User: How can a small protein grip a site that combines an exposed strand edge, hydrophobic side chains and charges of both signs? The target is an Asp23/Gls24 family envelope stress response protein from Streptomycetaceae, and the design is a 70-residue minibinder.

Target: MTIPAAQRGATTIADRVIARTATAAAREALHDLAHPTATARATGTTRRGTARLTLALDLPYPIDIPATTDAVHQHVSHRTAALIGLPVGTVRIRVERLHLPEAATTDGRQVR

Starting binder: MKELLGVENFGDYKFTLEMLSENKVRITVEDSDKNKYIVELPAPMTLEEAKEIFESFISSKIKKYLEENQ

Modelled complex:
């Protein structure tokens, strides 16, 4: 808890910087998994020196969801903590849409 | 409204599978340090698909745990 006064300003990170960092990291992970239709957007806040992240993903279907979300989670947590200098505690990954890679109108059905 | 569909513990990890109010699935992976990894999947997903995904999360974390402890 003994952060120098000058570094206090550097560790008081605007939510915008956290969101940009986490979004870039999520997209890097999805890119490394080579899925061109996947998208990611992140938001985040800090609380008591810990970052809390929420990611919104649109993923193609079928997809290996555990592998994809685990890779995103690991990369985002590591990358974000390294760049902002704060640990990442809670990460919520919301898969908001599972879509067919070839235009969503092929069958018109969702998972049901 | 929410329904607990499964709980597993391995090492320091706790895995929870829940069916939320209407066909939305939540998987929570929590370690002993209170860090939470929450994955929410969109409705409608079948219960079988949800269970398969849950088991895969558990297997993935077990594999990572074994790799870190070599």
């Amino acid at each position: 808890m003994t952060i120098p006064a000058a570094q206090r300003g550097a560790t008081t990170i605007a939510d915008r910087v956290i969101a940009r960092t986490a979004t870039a990291a999520a997209r890097e992970a999805l890119h490394d998994l080579a899925h061109p239709t996947a998208t990611a957007r992140a938001t985040g806040t800090t609380r008591r020196g810990t970052a809390r992240l929420t990611l919104a993903l649109d993923l193609p279907y079928p997809i290996d969801i555990p592998a994809t979300t685990d890779a995103v989670h690991q990369h985002v947590s590591h990358r974000t903590a390294a760049l902002i200098g704060l640990p990442v505690g809670t990460v919520r990954i919301r898969v908001e849409r599972l879509h067919l890679p070839e235009a969503a109108t092929t069958d018109g059905r969702q998972v049901r | 409204m929410k329904e607990l569909l499964g709980v597993e513990n391995f090492g320091d990890y706790k895995f929870t599978l829940e069916m939320l109010s209407e066909n939305k699935v939540r998987i929570t992976v929590e370690d002993s340090d209170k860090n939470k990894y929450i994955v929410e999947l969109p409705a409608p997903m079948t219960l079988e698909e949800a269970k398969e995904i849950f088991e895969s999360f558990i297997s993935s974390k077990i594999k990572k745990y074994l790799e870190e402890n070599q």

Advisor: It has to cover nonpolar surface while giving polar groups partners to replace the water they lose. In the starting design, our first baseline, the binder's fourth strand pairs with the target's strand from Val91 to Val95, and its helix meets the target's helix near Pro66 and Asp70. All structures and binding outcomes here are computed predictions, plausible but unmeasured.

User: What happens with E8H and K61F? The binder's Glu8 has no consistent target contact, while Lys61 forms a salt bridge with target Asp70.

Advisor: This variant is predicted to bind worse, so the baseline stays. His8 makes no steady contact either, Phe61 only grazes target Asp70, and the binder's helix loses some packing against target Ile65 and Pro66. The lost charge pair may matter, but the substitutions are not separated.

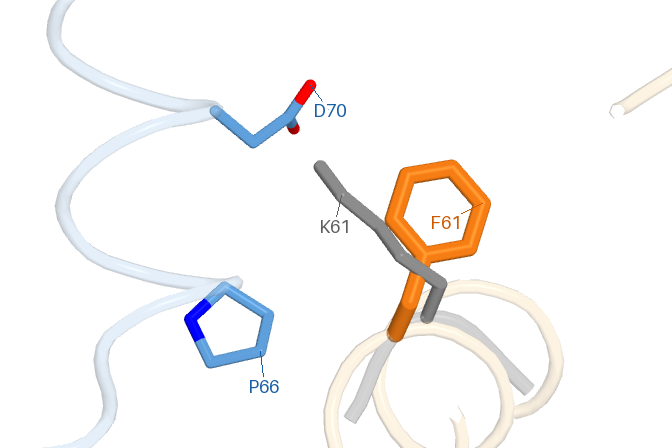
K61F near target Pro66 and Asp70, with the old binder laid onto the new pose, the old side chain gray, the new one orange and target residues blue. These views use one predicted model apiece and draw its polar contacts as dashes; the text follows the consensus of the predictions, so the two can differ.

User: And N23I with I38V? Binder Asn23 has no steady partner. Ile38 lies against target Arg92 and shares backbone hydrogen bonds with target Val91 and Ile93.

Advisor: The pair is inferior by the score. Its placement on the target is uncertain, so contacts cannot explain the result.

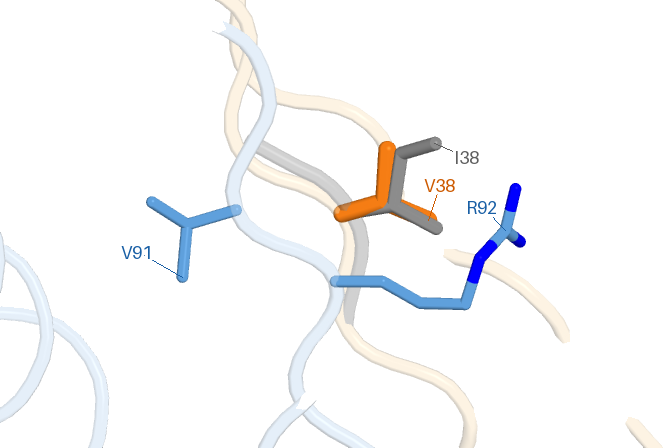
I38V beside target Val91 and Arg92.

User: What about I38D with V39W? Next to the strand-pairing Ile38, binder Val39 touches target Thr69.

Advisor: That gives a far poorer predicted binder, with no reliable bound arrangement. Aspartate generally suits strands poorly, and tryptophan could crowd the interface, but both reasons are conjecture.

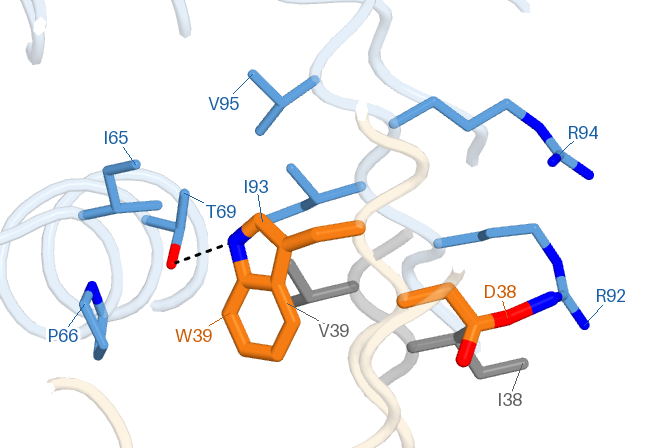
I38D and V39W near target Thr69, Arg92, Ile93 and Val95.

User: How does K36T with I38L fare? Both original residues hydrogen-bond to target Val91 through their backbones.

Advisor: It is predicted to bind worse, and its position is unresolved. Leucine favors strands less than isoleucine does, though Thr36 could also be responsible.

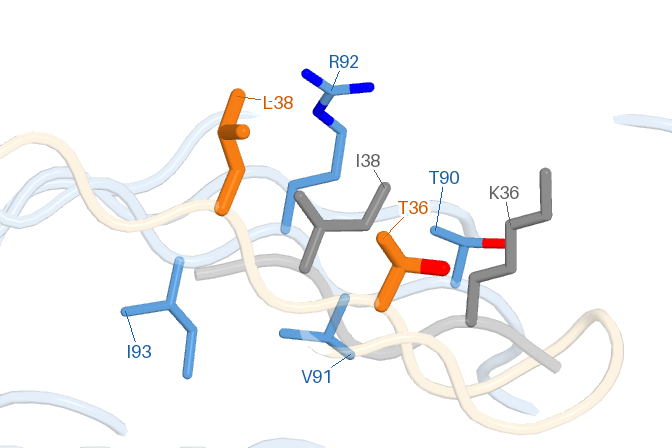
I38L and K36T along target Thr90 to Ile93.

User: Consider I38R with F57E. Binder Ile38 rests against target Arg92, and binder Phe57 against target Pro66.

Advisor: This variant is far inferior by the score and cannot be placed with confidence. Plausibly, Arg38 repels target Arg92, while Glu57 puts a charge where a ring covered nonpolar surface.

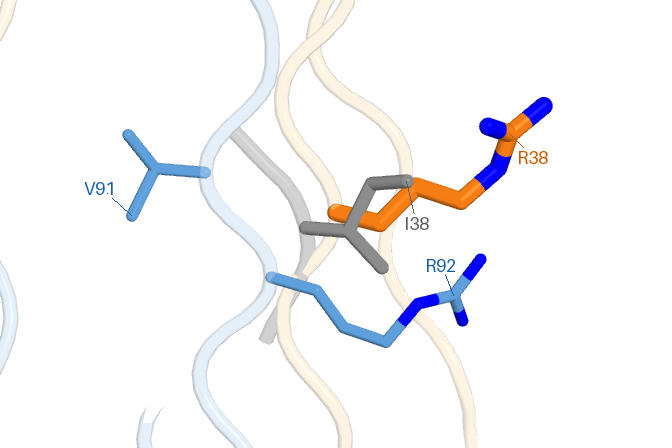
I38R near target Val91 and Arg92, with the variant laid onto the earlier design's pose.

User: What if I38Q, at that same strand position, comes with M45Y? Binder Met45, in a loop, brushes target Ile65 and Leu98.

Advisor: The result is a poorer predicted binder. Gln38 keeps the backbone pairing and adds a hydrogen bond to target Arg92, while Tyr45 finds no steady contact. The new bond may not repay the cost of stripping water from glutamine, or the loop substitution may hurt.

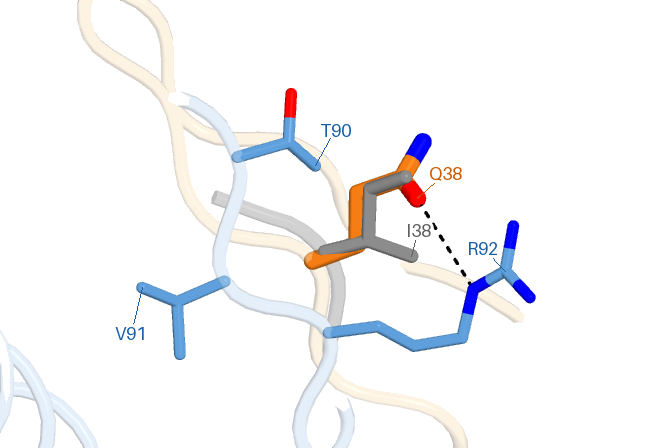
I38Q with target Thr90, Val91 and Arg92.

User: What of Y37L with S60H? Binder Tyr37 hydrogen-bonds to target Thr69 and Asp70 and lies against them and His73. Ser60, on the binder's helix, has no regular contact.

Advisor: This variant is predicted to bind far better and becomes the baseline. Leu37 nestles against target His73 and Ile93. His60 covers target Pro66, Ala67 and Asp70, hydrogen-bonding to the aspartate, and binder Lys36 gains a backbone bond to target Gly89. Leucine probably fits well between the target's helix and strand, while histidine reaches surface that serine cannot. Neither substitution can take the credit alone.

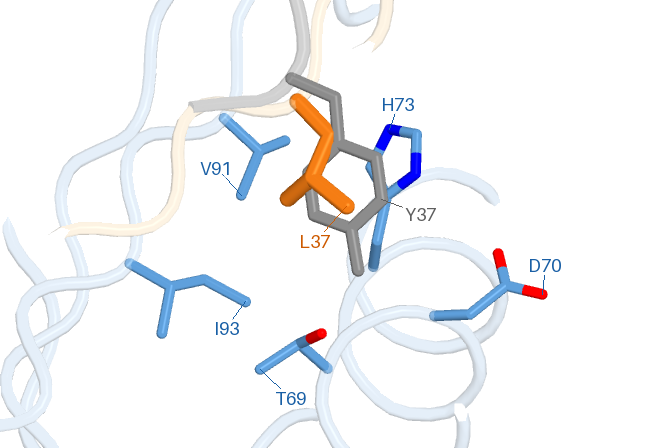
Y37L among target Thr69, Asp70, His73 and Ile93.

User: From that baseline, what do S56A and K61F do? Binder Ser56 skims target Pro66, and Lys61 still pairs with target Asp70.

Advisor: Predicted binding is about the same, and neither is carried forward. Ala56 also skims the proline, and Phe61 rests against the aspartate. The salt bridge seems dispensable here, perhaps because binder His60 also engages that carboxylate.

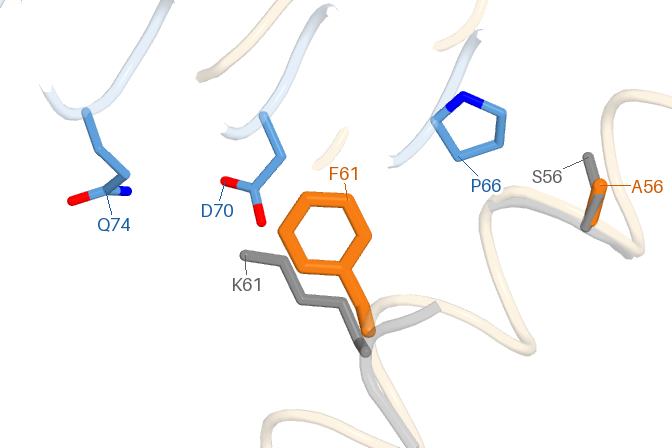
K61F and S56A near target Pro66, Asp70 and Gln74.

User: And L41A with F57V? Binder Leu41 contacts target Ile65 and Val95, while Phe57 now meets target Ile65 and Pro66.

Advisor: Together they make a far poorer predicted binder. Both smaller side chains keep their other partner but lose target Ile65, and binder Pro42 loses target Glu96 through Leu98. The hydrophobic patch is probably left underfilled.

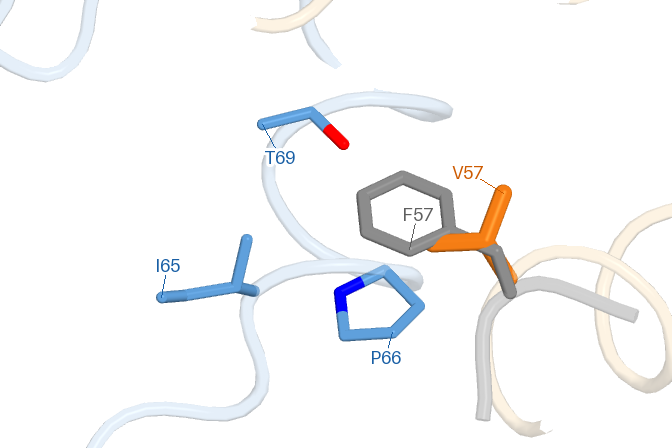
F57V beside target Ile65, Pro66 and Thr69.

User: How about L37Y with L41Y? The first leucine sits against target His73 and Ile93, the second against target Ile65 and Val95.

Advisor: By the score, this is far inferior. Tyr37 recovers its hydrogen bonds to target Thr69 and Asp70, but the backbone bond from binder Lys36 to target Gly89 disappears, and Tyr41 loses target Ile65. The rings may be too bulky for the strands to settle together.

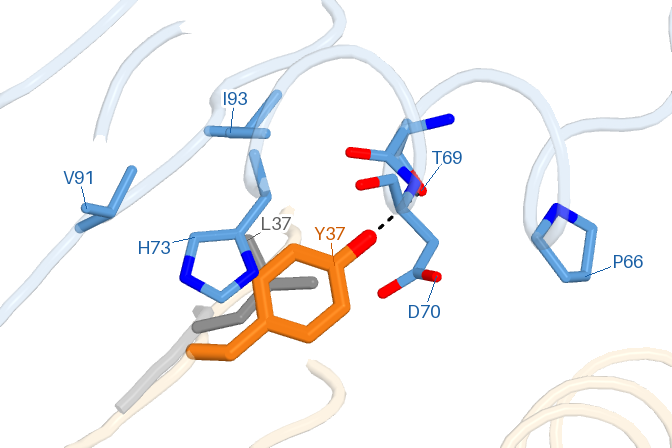
L37Y among target Thr69, Asp70, His73 and Ile93.

User: What follows from E40Y with F57L? Binder Glu40 forms salt bridges with target Arg92 and Arg94, and Phe57 covers target Ile65 and Pro66.

Advisor: The variant is predicted to bind worse. Tyr40 keeps the backbone pairing and touches both arginines, but without salt bridges. Leu57 reaches only the proline, and binder Leu41 loses its packing. Weaker charge complementarity and looser packing may both contribute.

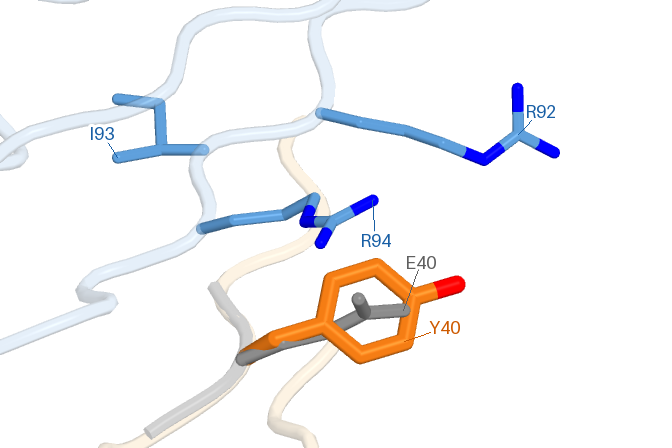
E40Y opposite target Arg92, Ile93 and Arg94.

User: Take N35S with P42I. Binder Asn35 lightly touches target Val88 and Gly89, and Pro42, just past the strand, lies along target Val95 to Leu98.

Advisor: It is a poorer predicted binder. Ser35 gains a hydrogen bond with target Thr90, and Ile42 a backbone bond with target Val95, as it has the amide hydrogen that proline lacks. Losing the proline's packing and the bond to target Gly89 may outweigh these gains.

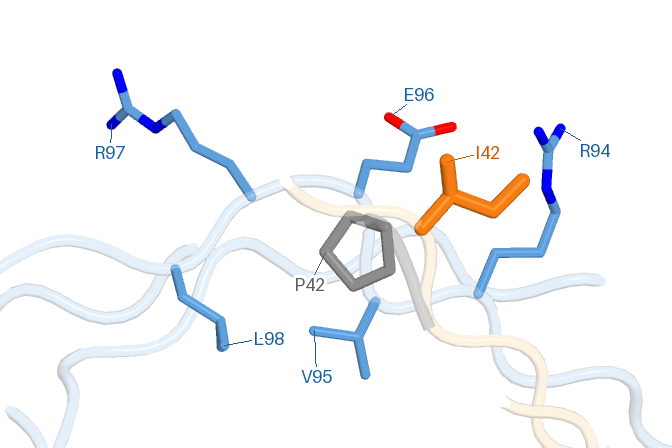
P42I alongside target Arg94 to Leu98.

User: What about V39I with E40S? Binder Val39 touches target Thr69. Besides its salt bridges, Glu40 pairs with the backbone of target Ile93 and Val95.

Advisor: This one is predicted to bind far worse. Ile39 contacts target Val95 instead, Ser40 retains only its backbone bond to that valine, and pairing also weakens at target Gly89 and Val91. The salt bridges may help align the strand, though the larger Ile39 could also displace it.

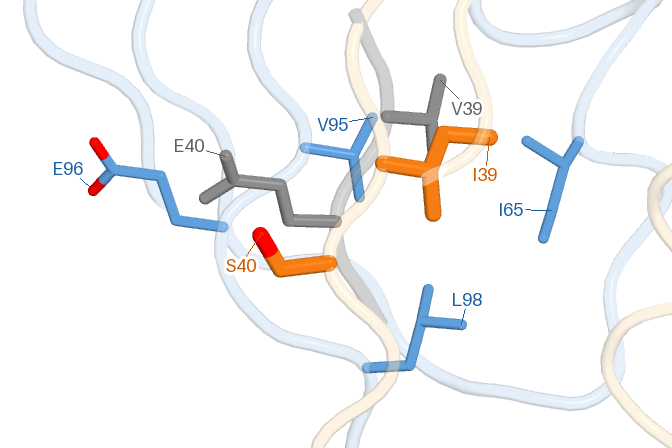
E40S and V39I near target Ile65, Val95, Glu96 and Leu98, with the old binder laid onto the new pose.

User: And L37Q with V39T, where the binder's leucine meets target His73 and Ile93 and its valine meets target Thr69?

Advisor: The combination is far inferior by the score. Gln37 keeps leucine's neighbors and hydrogen-bonds to target Thr69 and His73, while Thr39 makes only glancing contact. Burying polar groups here probably costs more than those bonds return.

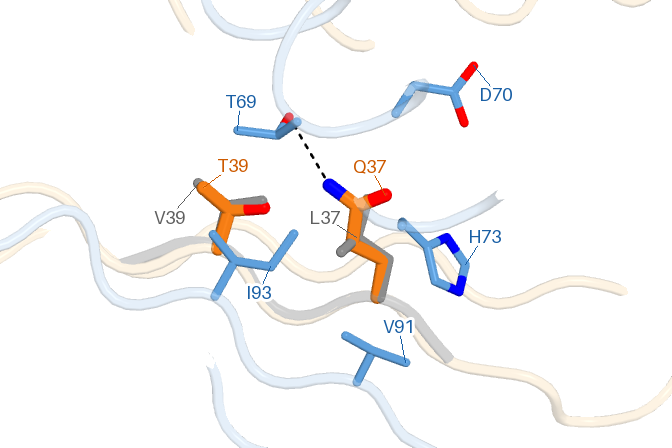
L37Q and V39T near target Thr69, His73 and Ile93.

User: What does P42F with S56A do? Binder Pro42 lies against target Val95 to Leu98, and Ser56 only skims target Pro66.

Advisor: The variant is predicted to bind far worse. Phe42 makes a backbone bond with target Val95 but rests on target Arg94 instead of the proline's partners, and Ala56 settles against target Pro66. Although binder Leu41 and Ala43 now reach target Leu98, the bond to target Gly89 is lost, as is the packing of binder Glu40 against target Arg92. The large ring may be shifting the strand.

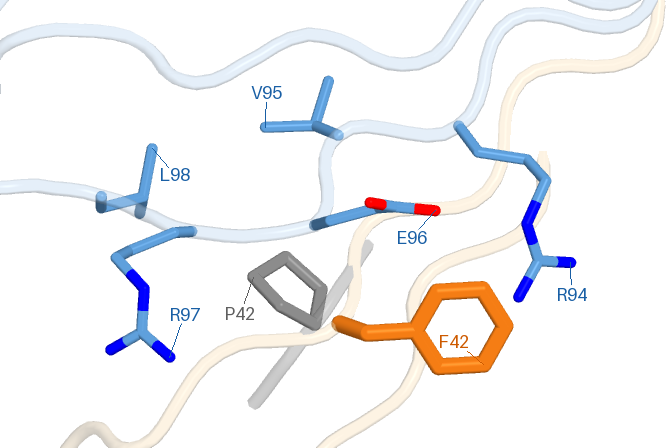
P42F alongside target Arg94 to Leu98.

User: How do L37F and L41R fare? These replace the leucines against target His73 and Ile93, and against target Ile65 and Val95.

Advisor: They yield a far poorer predicted binder, too uncertainly placed to read contacts from. A ring may crowd position 37, and arginine would bring charge to a hydrophobic patch.

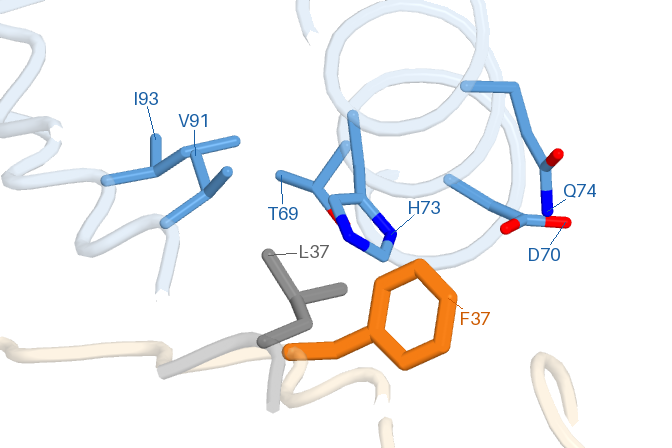
L37F near target Thr69, His73 and Ile93, with the variant laid onto the earlier design's pose.

User: What happens with P42M and A43R? Binder Pro42 runs along target Val95 to Leu98, while Ala43 has no consistent contact.

Advisor: This variant is superior by the score and becomes the baseline. Met42 forms a backbone bond with target Val95 while still lying against target Val95 and Glu96, and Arg43 just brushes target Leu98. Flexible, unbranched methionine may extend the strand pairing while keeping packing that isoleucine and phenylalanine give up, though Arg43 could also contribute.

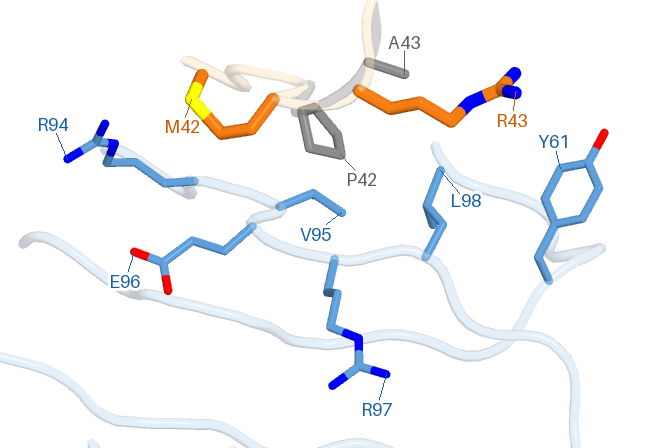
P42M and A43R near target Tyr61 and Arg94 to Leu98.

User: Which design comes out best overall?

Advisor: This last baseline, carrying Y37L, P42M, A43R and S60H. It is predicted to bind far better than the start, and its interface is modelled with confidence.

Final binder: MKELLGVENFGDYKFTLEMLSENKVRITVEDSDKNKLIVELMRPMTLEEAKEIFESFISHKIKKYLEENQ

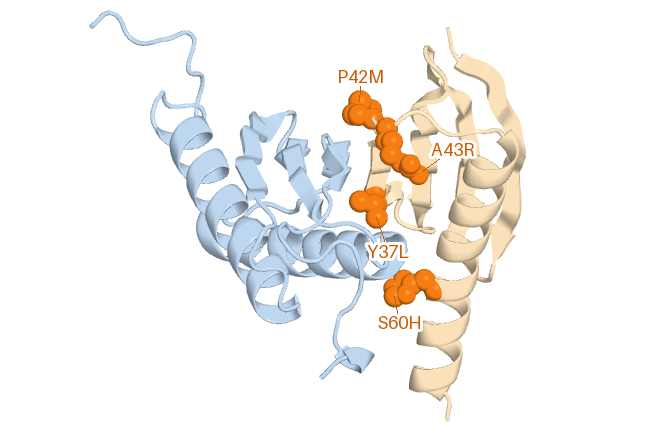
The whole final complex, with the target pale blue, the binder pale orange and the side chains that differ from the start as orange spheres.

User: So what does this target want from a binder?

Advisor: The predictions favor backbone pairing from binder positions 36 to 42 along target Gly89 to Val95. Facing the target's arginines, they favor isoleucine at 38, since every variant replacing it fares worse, and glutamate at 40 to bridge target Arg92 and Arg94. On the strand's other face they favor moderately sized nonpolar side chains: Leu37 against target His73 and Ile93, Val39 against target Thr69, and Leu41 against target Ile65 and Val95. Just beyond the strand they prefer methionine at 42, together with arginine at 43.

On the binder's helix, they favor Phe57 over target Ile65 and Pro66, and His60 at target Asp70. Binder Lys61 and Lys64 also form salt bridges with that aspartate, though the first appears replaceable once His60 is present.

Because the substitutions come in pairs, single-position lessons remain inferences. Still, the predictions argue against rings or polar groups at 37, 39 and 41, smaller side chains at 41 and 57, isoleucine or phenylalanine at 42, and removing the negative charge at 40.